Designing a nanobody against a bacterial HTH ArsR-type domain-containing protein

Target sequence: MRPLIHPAIDDVRPEAILHALSDPARAAIFARIMRAGCVEACSALAAVGDRVIPKSSLSNHFKILREAGLIRSERAGVEVRNHSRWDEIEARFPGLLPGIINAYAATPAGNADGIAALDDD

Starting nanobody: QVQLVESVGGLVQPGDSLRLSCAASGPIPPDISMAWFRQVPGKEREFVSHILSGNLTGYADSVEGRFTISRDSAKRTVYLQMNTLAPEDTAAYYCAARTPGGYSSVEPEHFDSWGQGTLVTVSS

Predicted structure:
């Protein structure tokens, strides 16, 4: 079983974040992880809003998010738990993630996928 | 040393609302990540809600739609508005904070500072 690879925060690049969040389904997965705080890898994310995500695609979405530095994945037995790295990214790139999330929330597709705008206070 | 003080909880009836607050003091950035947990005796602490830097909010599935977390950065205070309370919400509620630069995990071991807890009882 291959080790789960996470970049150090200083190695996280904005182009990798932008690429990882360029897929609306993957952005919705990330938003779900952020809002729930910790999501087990498999069945809880099979449906995001109105979208059903194939199990075979879900593993690749997590890999892309993990390698971009957006999530931390930890093995717990046969399950993988995914945690958001929101605070680390916000500290390094202030406003980047809120900007992306709010832009998606302003689109019909993002709204249908359950991506909600952030509170501003 | 960061210190967290929760408001007094209470005894309420099913369907009632209650608002908890958590005042933070000490060397704390205004945008620190804060969370609410709850614990029923004999069980592990359970994530309820968090508010991250940039004011991203998140909720456990069991409370989403009923509970709202918010922050007043000027008062260094986080609030938990609990609506439509049910007996299963009975628990000791704790606020928690982490130092900046940590992972945004909801696992209790990743939080550095904790309040003393406040009891919320919803009668059956």
């Amino acid at each position: 079983m291959r080790p789960l690879i996470h970049p150090a925060i200083d190695d996280v690049r904005p182009e990798a974040i932008l690429h990882a969040l360029s897929d609306p389904a993957r952005a919705a997965i990330f938003a779900r992880i952020m809002r729930a705080g910790c999501v087990e890898a498999c069945s809880a994310l099979a449906a995001v809003g109105d979208r059903v995500i194939p199990k075979s695609s879900l593993s690749n979405h997590f890999k892309i998010l993990r390698e971009a530095g957006l999530i931390r994945s930890e093995r717990a037995g046969v399950e993988v738990r995914n945690h958001s790295r929101w605070d680390e990214i916000e500290a390094r790139f202030p406003g980047l993630l809120p900007g992306i999330i709010n832009a998606y929330a302003a689109t019909p597709a993002g709204n249908a996928d359950g991506i909600a705008a952030l509170d501003d206070d | 040393q960061v210190q967290l003080v929760e408001s007094v909880g209470g005894l309420v009836q099913p369907g009632d609302s209650l608002r908890l607050s958590c005042a933070a003091s000490g060397p704390i950035p205004p945008d620190i990540s804060m969370a609410w947990f709850r614990q029923v005796p004999g069980k592990e602490r359970e994530f309820v809600s968090h508010i991250l830097s940039g004011n991203l909010t998140g909720y456990a599935d069991s409370v989403e739609g009923r509970f709202t977390i918010s922050r007043d950065s000027a008062k260094r205070t986080v609030y938990l508005q609990m609506n439509t309370l049910a007996p299963e919400d009975t628990a000791a509620y704790y606020c928690a904070a982490r130092t900046p630069g940590g992972y945004s995990s909801v696992e209790p071991e990743h939080f550095d500072s904790w309040g003393q807890g406040t009891l919320v009882t919803v009668s059956s």

The site on this ArsR-type protein includes helical residues Met34, Arg35, Trp86 and Asp87, and strands carrying Arg72, Glu74, Arg81, His83 and Ser84. The nanobody's CDR2 loop lies against the helices, while CDR3 covers the strands. Numbering runs sequentially along each chain, without an antibody scheme, and every replacement is in the nanobody. All structures and binding effects here are inferred by computation, not observed in experiments.

Gly58 in CDR2 only grazes target Met34 and Arg35. What does Gly58Asp do? The design ranks lower than the start, which remains the incumbent, or best design so far. No reliable pose emerges, but a carboxylate may be hard to accommodate here, even near an arginine.

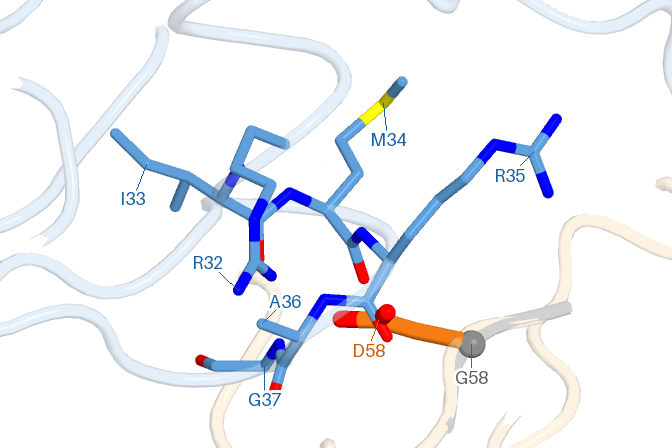
Gly58Asp is overlaid on the earlier pose near target Met34 and Arg35, with the old residue gray, the new one orange and the target blue. The close-ups each come from a single predicted structure, whose polar contacts are dashed; a bond that most other predictions lack is treated as absent in the text.

Val106 in CDR3 rests against target Gly37 and Cys38. How does Val106Thr fare? The modelled interaction gets weaker, and valine stays. The variant cannot be placed with confidence. Threonine has a similar shape but trades a methyl for a hydroxyl, which suggests that this spot prefers a nonpolar surface.

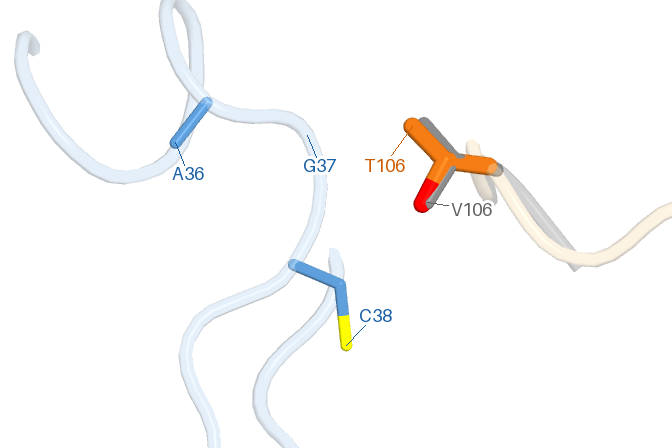
Val106Thr is shown beside target Ala36, Gly37 and Cys38.

Leu56 in CDR2 sits on a hydrophobic patch formed by target Met34, Trp86 and Leu118. What follows from Leu56Met? It is predicted to boost binding and joins the incumbent. Methionine keeps the same partners, and nanobody Leu52 now reaches target Met34. The flexible, unbranched chain probably lets both residues settle more closely.

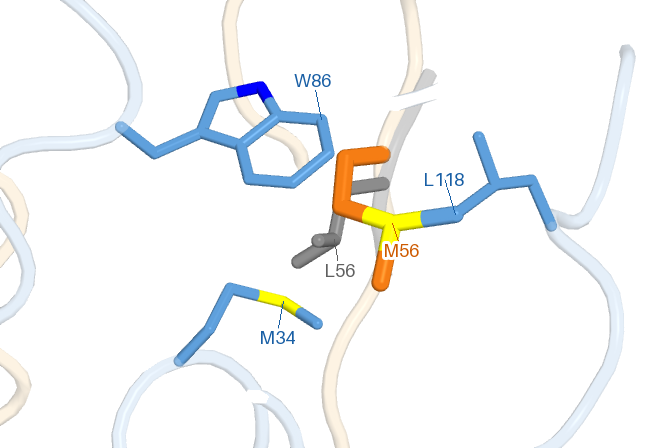
Leu56Met is shown with target Met34, Trp86 and Leu118.

Tyr59 in CDR2 shares a backbone-to-backbone hydrogen bond with target Arg35. How does Tyr59Trp compare? The design ranks higher and becomes the incumbent. Tryptophan retains that bond, adds another through its backbone and lies against the arginine, which also gains a salt bridge to nanobody Asp61. The broad indole ring plausibly offers arginine a better surface to rest on.

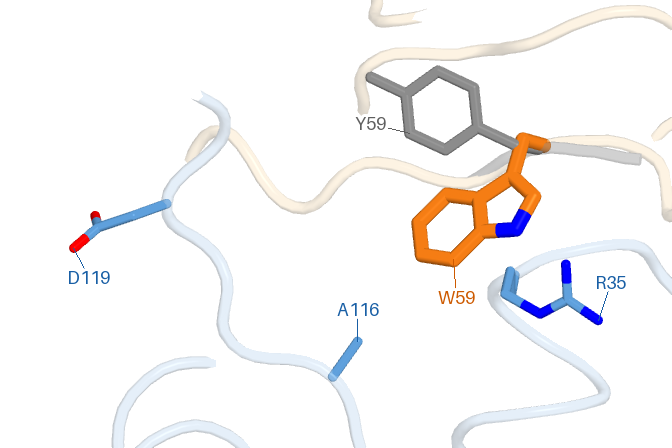
Tyr59Trp appears with target Arg35, Ala116 and Asp119.

Nanobody Gly58 now just brushes target Arg35. What happens with Gly58Tyr? The design is expected to be a weaker binder, so glycine remains. Tyrosine reaches target Ala31, Met34, Arg35 and Ala117, but nanobody His50 and Trp59 lose their hydrogen bonds to the target's Arg35 backbone. The ring may wedge the backbones apart, costing more than the added packing returns.

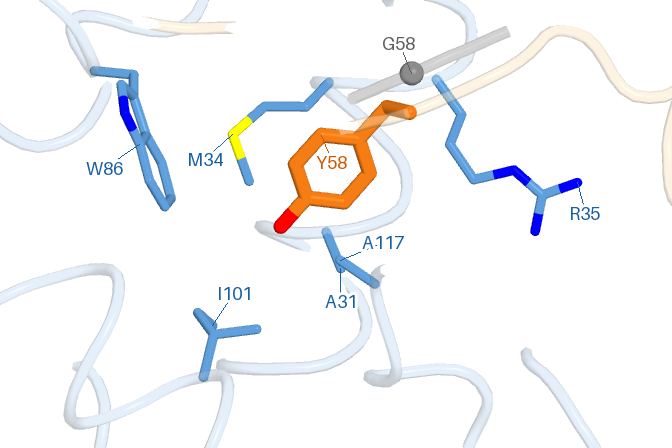
Gly58Tyr is shown among target Ala31, Met34, Arg35 and Ala117.

Neither Pro30 in CDR1 nor Asn55 in CDR2 touches the target consistently in the incumbent. What do Pro30Ser and Asn55Asp do together? The pair is favored by the calculation and carried forward. Neither new residue makes a steady contact, although target His83 now packs against nanobody Tyr103 instead of Glu107. The contacts do not explain the gain.

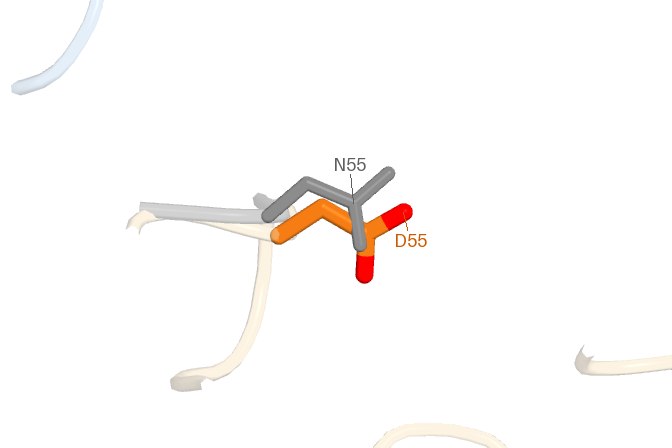
Asn55Asp is shown with no target residue close enough to draw.

In CDR3, Tyr103 hydrogen-bonds to target Arg72 and Glu74, Ser104 to target Ser84, Trp86 and Asp87, and Ser105 to target His83. What if Tyr103Phe, Ser104Asp and Ser105Thr accompany Gly58Tyr, beside target Arg35? The design ranks far lower and is dropped, with no dependable pose. Aspartate may be repelled by target Asp87, and Gly58Tyr is already disfavored alone, but the blame cannot be divided.

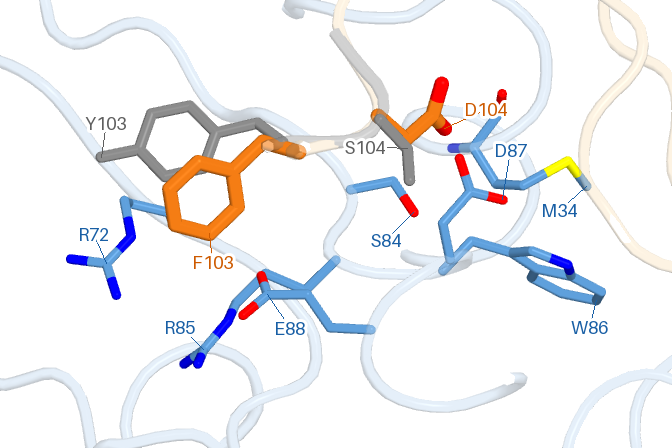
Ser104Asp and Tyr103Phe are overlaid on the earlier pose near target Arg72, Ser84 and Asp87.

Nanobody Tyr103 lies against target Arg72, Glu74 and His83, and nanobody Ser105 shares that histidine. How do Tyr103Glu and Ser105Gly fare? Predicted binding is about the same, and the incumbent stands. Glutamate forms a salt bridge with target Arg72 and a hydrogen bond with His83, but approaches the target's negative Glu88. Glycine makes little contact, and nanobody Ser104 lets go of target Ser84. Gains and losses seem to cancel.

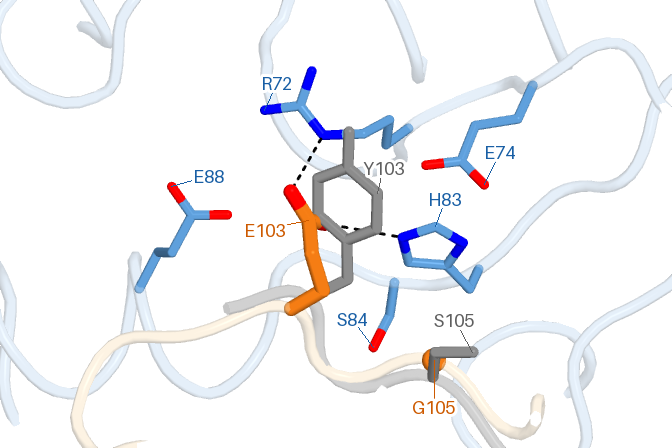
Tyr103Glu and Ser105Gly appear with target Arg72, His83 and Glu88.

Ser33 in CDR1 and Ser104 in CDR3 both bond to target Asp87, nanobody Ser105 bonds to target His83, and nanobody Asp55 has no steady partner. What comes of Ser33Asp, Asp55Val, Ser104Tyr and Ser105Asn? The modelled interaction gets much weaker, and none is kept. Without a trustworthy pose the cause is uncertain, though an acid facing target Asp87 and a bulky ring at nanobody position 104 are both suspects.

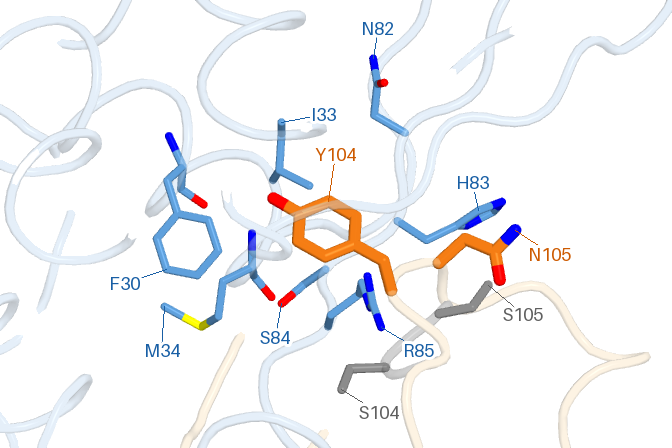
Ser104Tyr and Ser105Asn are overlaid on the earlier pose near target Met34, His83 and Ser84.

Nanobody Trp59 leans on target Arg35, and nanobody Tyr103 on target Arg72, Glu74 and His83. What is the effect of Trp59Tyr with Tyr103Pro? The combination is predicted to diminish binding and is set aside. Tyrosine keeps only the backbone pairing, and nanobody Asp61 loses its bridge to target Arg35, mirroring the earlier gain. Proline merely skims target Ser84 and Glu88, so both replacements probably contribute.

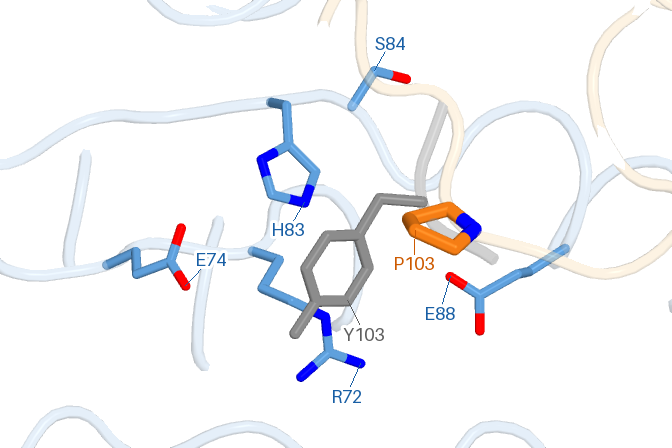
Tyr103Pro is shown with target Arg72, Glu74, Ser84 and Glu88.

In CDR2, Leu52 covers target Met34 and Trp86, and Ser53 bonds to target Trp86 and Asp87. What if Leu52Met and Ser53Asn join Tyr103Gln and Ser104Trp, at positions contacting target Arg72 and Ser84 respectively? The design is strongly disfavored by the calculation and discarded. Its placement is unresolved. Tryptophan may crowd a space suited to serine, although any of the replacements could contribute.

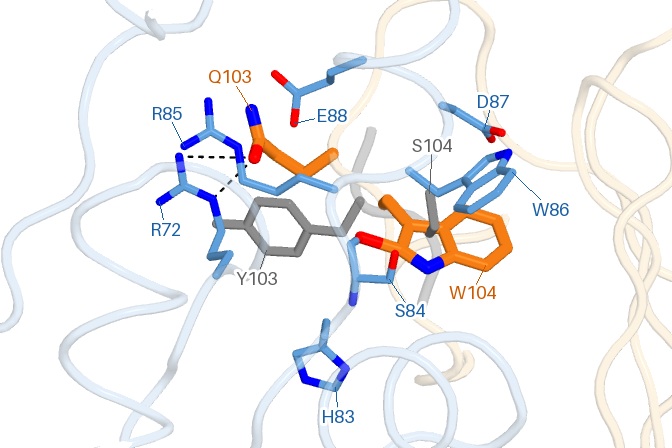
Ser104Trp and Tyr103Gln appear with target Arg72, Ser84 and Asp87.

Nanobody Tyr103 still contacts target Arg72, Glu74 and His83. What does Tyr103Glu do alone? The design ranks about level with the incumbent and is not adopted. Glutamate again pairs with target Arg72 and bonds to His83, but sits near the target's Glu74, while nanobody Ser105 loses its hydrogen bond to the histidine. These costs may offset the salt bridge.

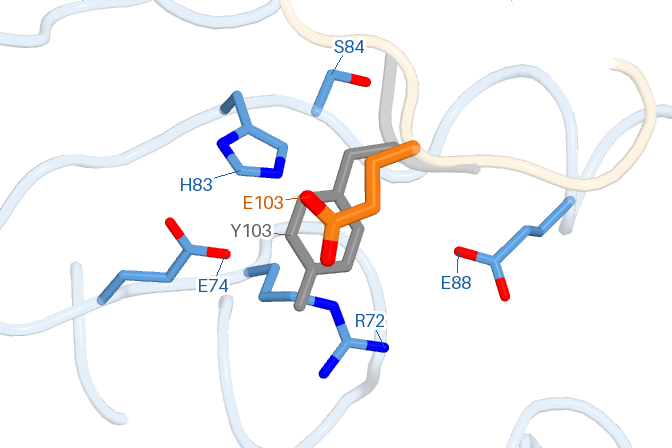
Tyr103Glu is shown with target Arg72, Glu74 and His83.

Nanobody Ser53 and Ser105 hydrogen-bond to target Asp87 and His83 respectively, while nanobody Gly58 and Gly101 lightly touch target Arg35 and Glu88. How do Ser53Gln, Gly58Gln, Gly101Phe and Ser105His fare? The design is expected to be a much weaker binder, and the incumbent holds. No convincing pose is found. Every replacement enlarges a small residue near the target, making crowding a plausible cause.

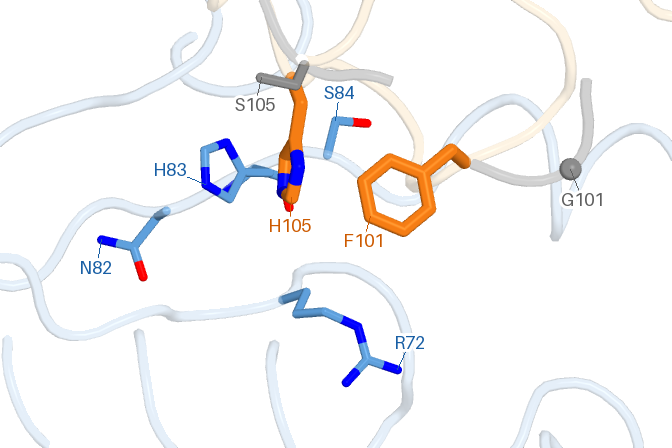
Ser105His and Gly101Phe are overlaid on the earlier pose near target Arg72, His83 and Ser84.

In the nanobody, Ser33 bonds to target Asp87, Leu52 meets target Met34 and Trp86, Gly102 grazes target Glu88, and Tyr103 engages target Arg72 and Glu74. What results from Ser33Asn, Leu52Tyr, Gly102Pro and Tyr103Gln? The set is predicted to diminish binding sharply and is rejected. The new contacts cannot be assigned reliably. Proline might distort CDR3 and tyrosine might overfill the hydrophobic patch, but neither effect is isolated.

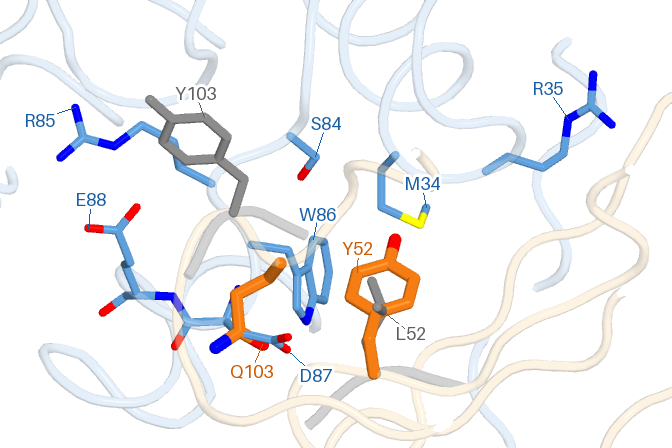
Tyr103Gln and Leu52Tyr are overlaid on the earlier pose near target Met34, Trp86 and Glu88.

Ile32 in CDR1 and Glu109 in CDR3 lack steady target contacts, while nanobody Tyr103 and Ser105 together cover target Arg72, Glu74 and His83. What do Ile32Ala, Tyr103Glu, Ser105Gly and Glu109Lys do? The modelled interaction gets stronger, making this design the incumbent. Nanobody Glu103 forms a salt bridge with target Arg72, nanobody Lys109 forms one with target Glu74, and the glycine makes only glancing contact. Nanobody Ser53 shifts its side-chain bond from target Asp87 to Trp86.

Since Tyr103Glu with Ser105Gly is about neutral, the gain seems to need Glu109Lys, Ile32Ala or both. Lysine may ease the repulsion between nanobody Glu103 and target Glu74, but it is not tested separately.

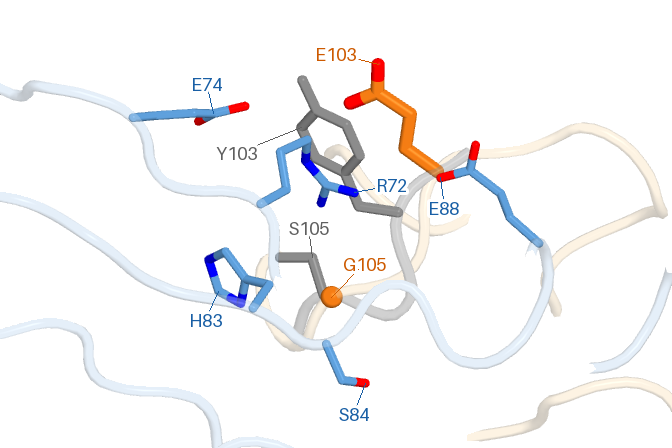
Tyr103Glu and Ser105Gly are shown with target Arg72, Glu74 and His83.

Nanobody Leu52 still nestles against target Met34 and Trp86. How does Leu52Phe compare? It is disfavored by the calculation, so leucine stays. Phenylalanine touches the same residues, but nanobody Met56 loses contact with target Pro98 and Ile101, and nanobody Ser53 rearranges its hydrogen bonds. The rigid ring probably displaces its neighbors.

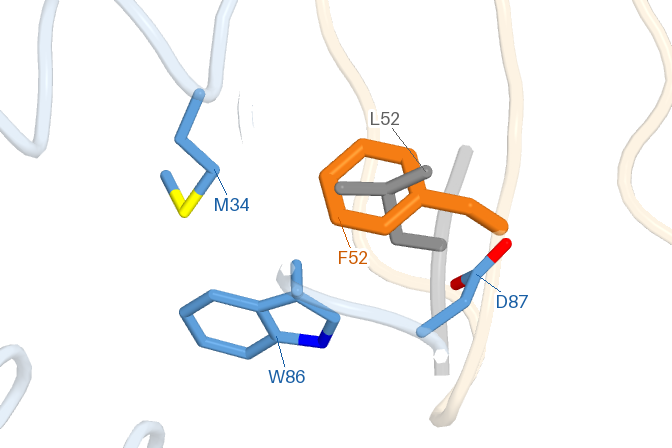
Leu52Phe appears beside target Met34, Trp86 and Asp87.

Nanobody Trp59 rests on target Arg35, while Glu107 in CDR3 makes a salt bridge to target Arg81 and a hydrogen bond to target His83. What happens with Trp59Arg and Glu107Tyr? The design ranks lower and is not retained. Arginine keeps the backbone pairing and bridges to target Asp119, but brings positive charge close to target Arg35. Tyrosine only packs against target Arg81. Poorer charge matching at either position could explain the decline.

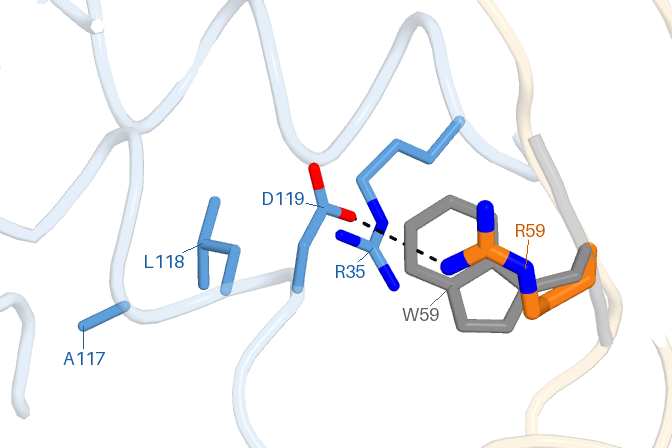
Trp59Arg is shown with target Arg35 and Asp119.

The best design overall carries Pro30Ser, Ile32Ala, Asn55Asp, Leu56Met, Tyr59Trp, Tyr103Glu, Ser105Gly and Glu109Lys. It ranks far higher than the start, and its interface is predicted with confidence.

Its sequence: QVQLVESVGGLVQPGDSLRLSCAASGPIPSDASMAWFRQVPGKEREFVSHILSGDMTGWADSVEGRFTISRDSAKRTVYLQMNTLAPEDTAAYYCAARTPGGESGVEPKHFDSWGQGTLVTVSS

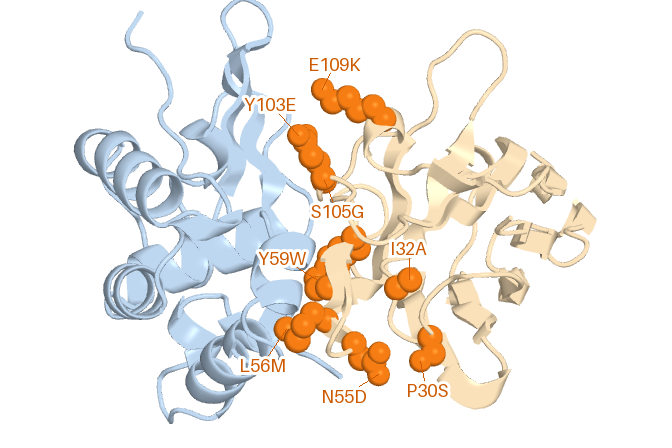
The final complex shows the target in pale blue and the nanobody in pale orange, with side chains that differ from the start as orange spheres.

Against the target's Met34 and Trp86 patch, the predictions favor adaptable nonpolar side chains: leucine over phenylalanine at nanobody position 52, and methionine over leucine at 56. Around target Arg35, they favor nanobody Trp59 for packing, supported by salt bridges from framework Asp61 and Glu64, with Gly58 apparently leaving room for the backbones to pair. Nanobody position 106 does better with valine than threonine.

Along the target's strands, the favored design matches charges, pairing nanobody Glu103, Glu107 and Lys109 with target Arg72, Arg81 and Glu74 respectively, although Glu103 alone brings no predicted gain. Near target Trp86 and Asp87, it keeps small hydrogen-bonding serines at nanobody positions 33, 53 and 104. Every steep predicted loss replaces at least one of these, though always alongside other changes. The predictions argue against adding bulk or unpaired like charges at close contacts, and against gaining side-chain packing at the cost of the backbone hydrogen bonds to target Arg35.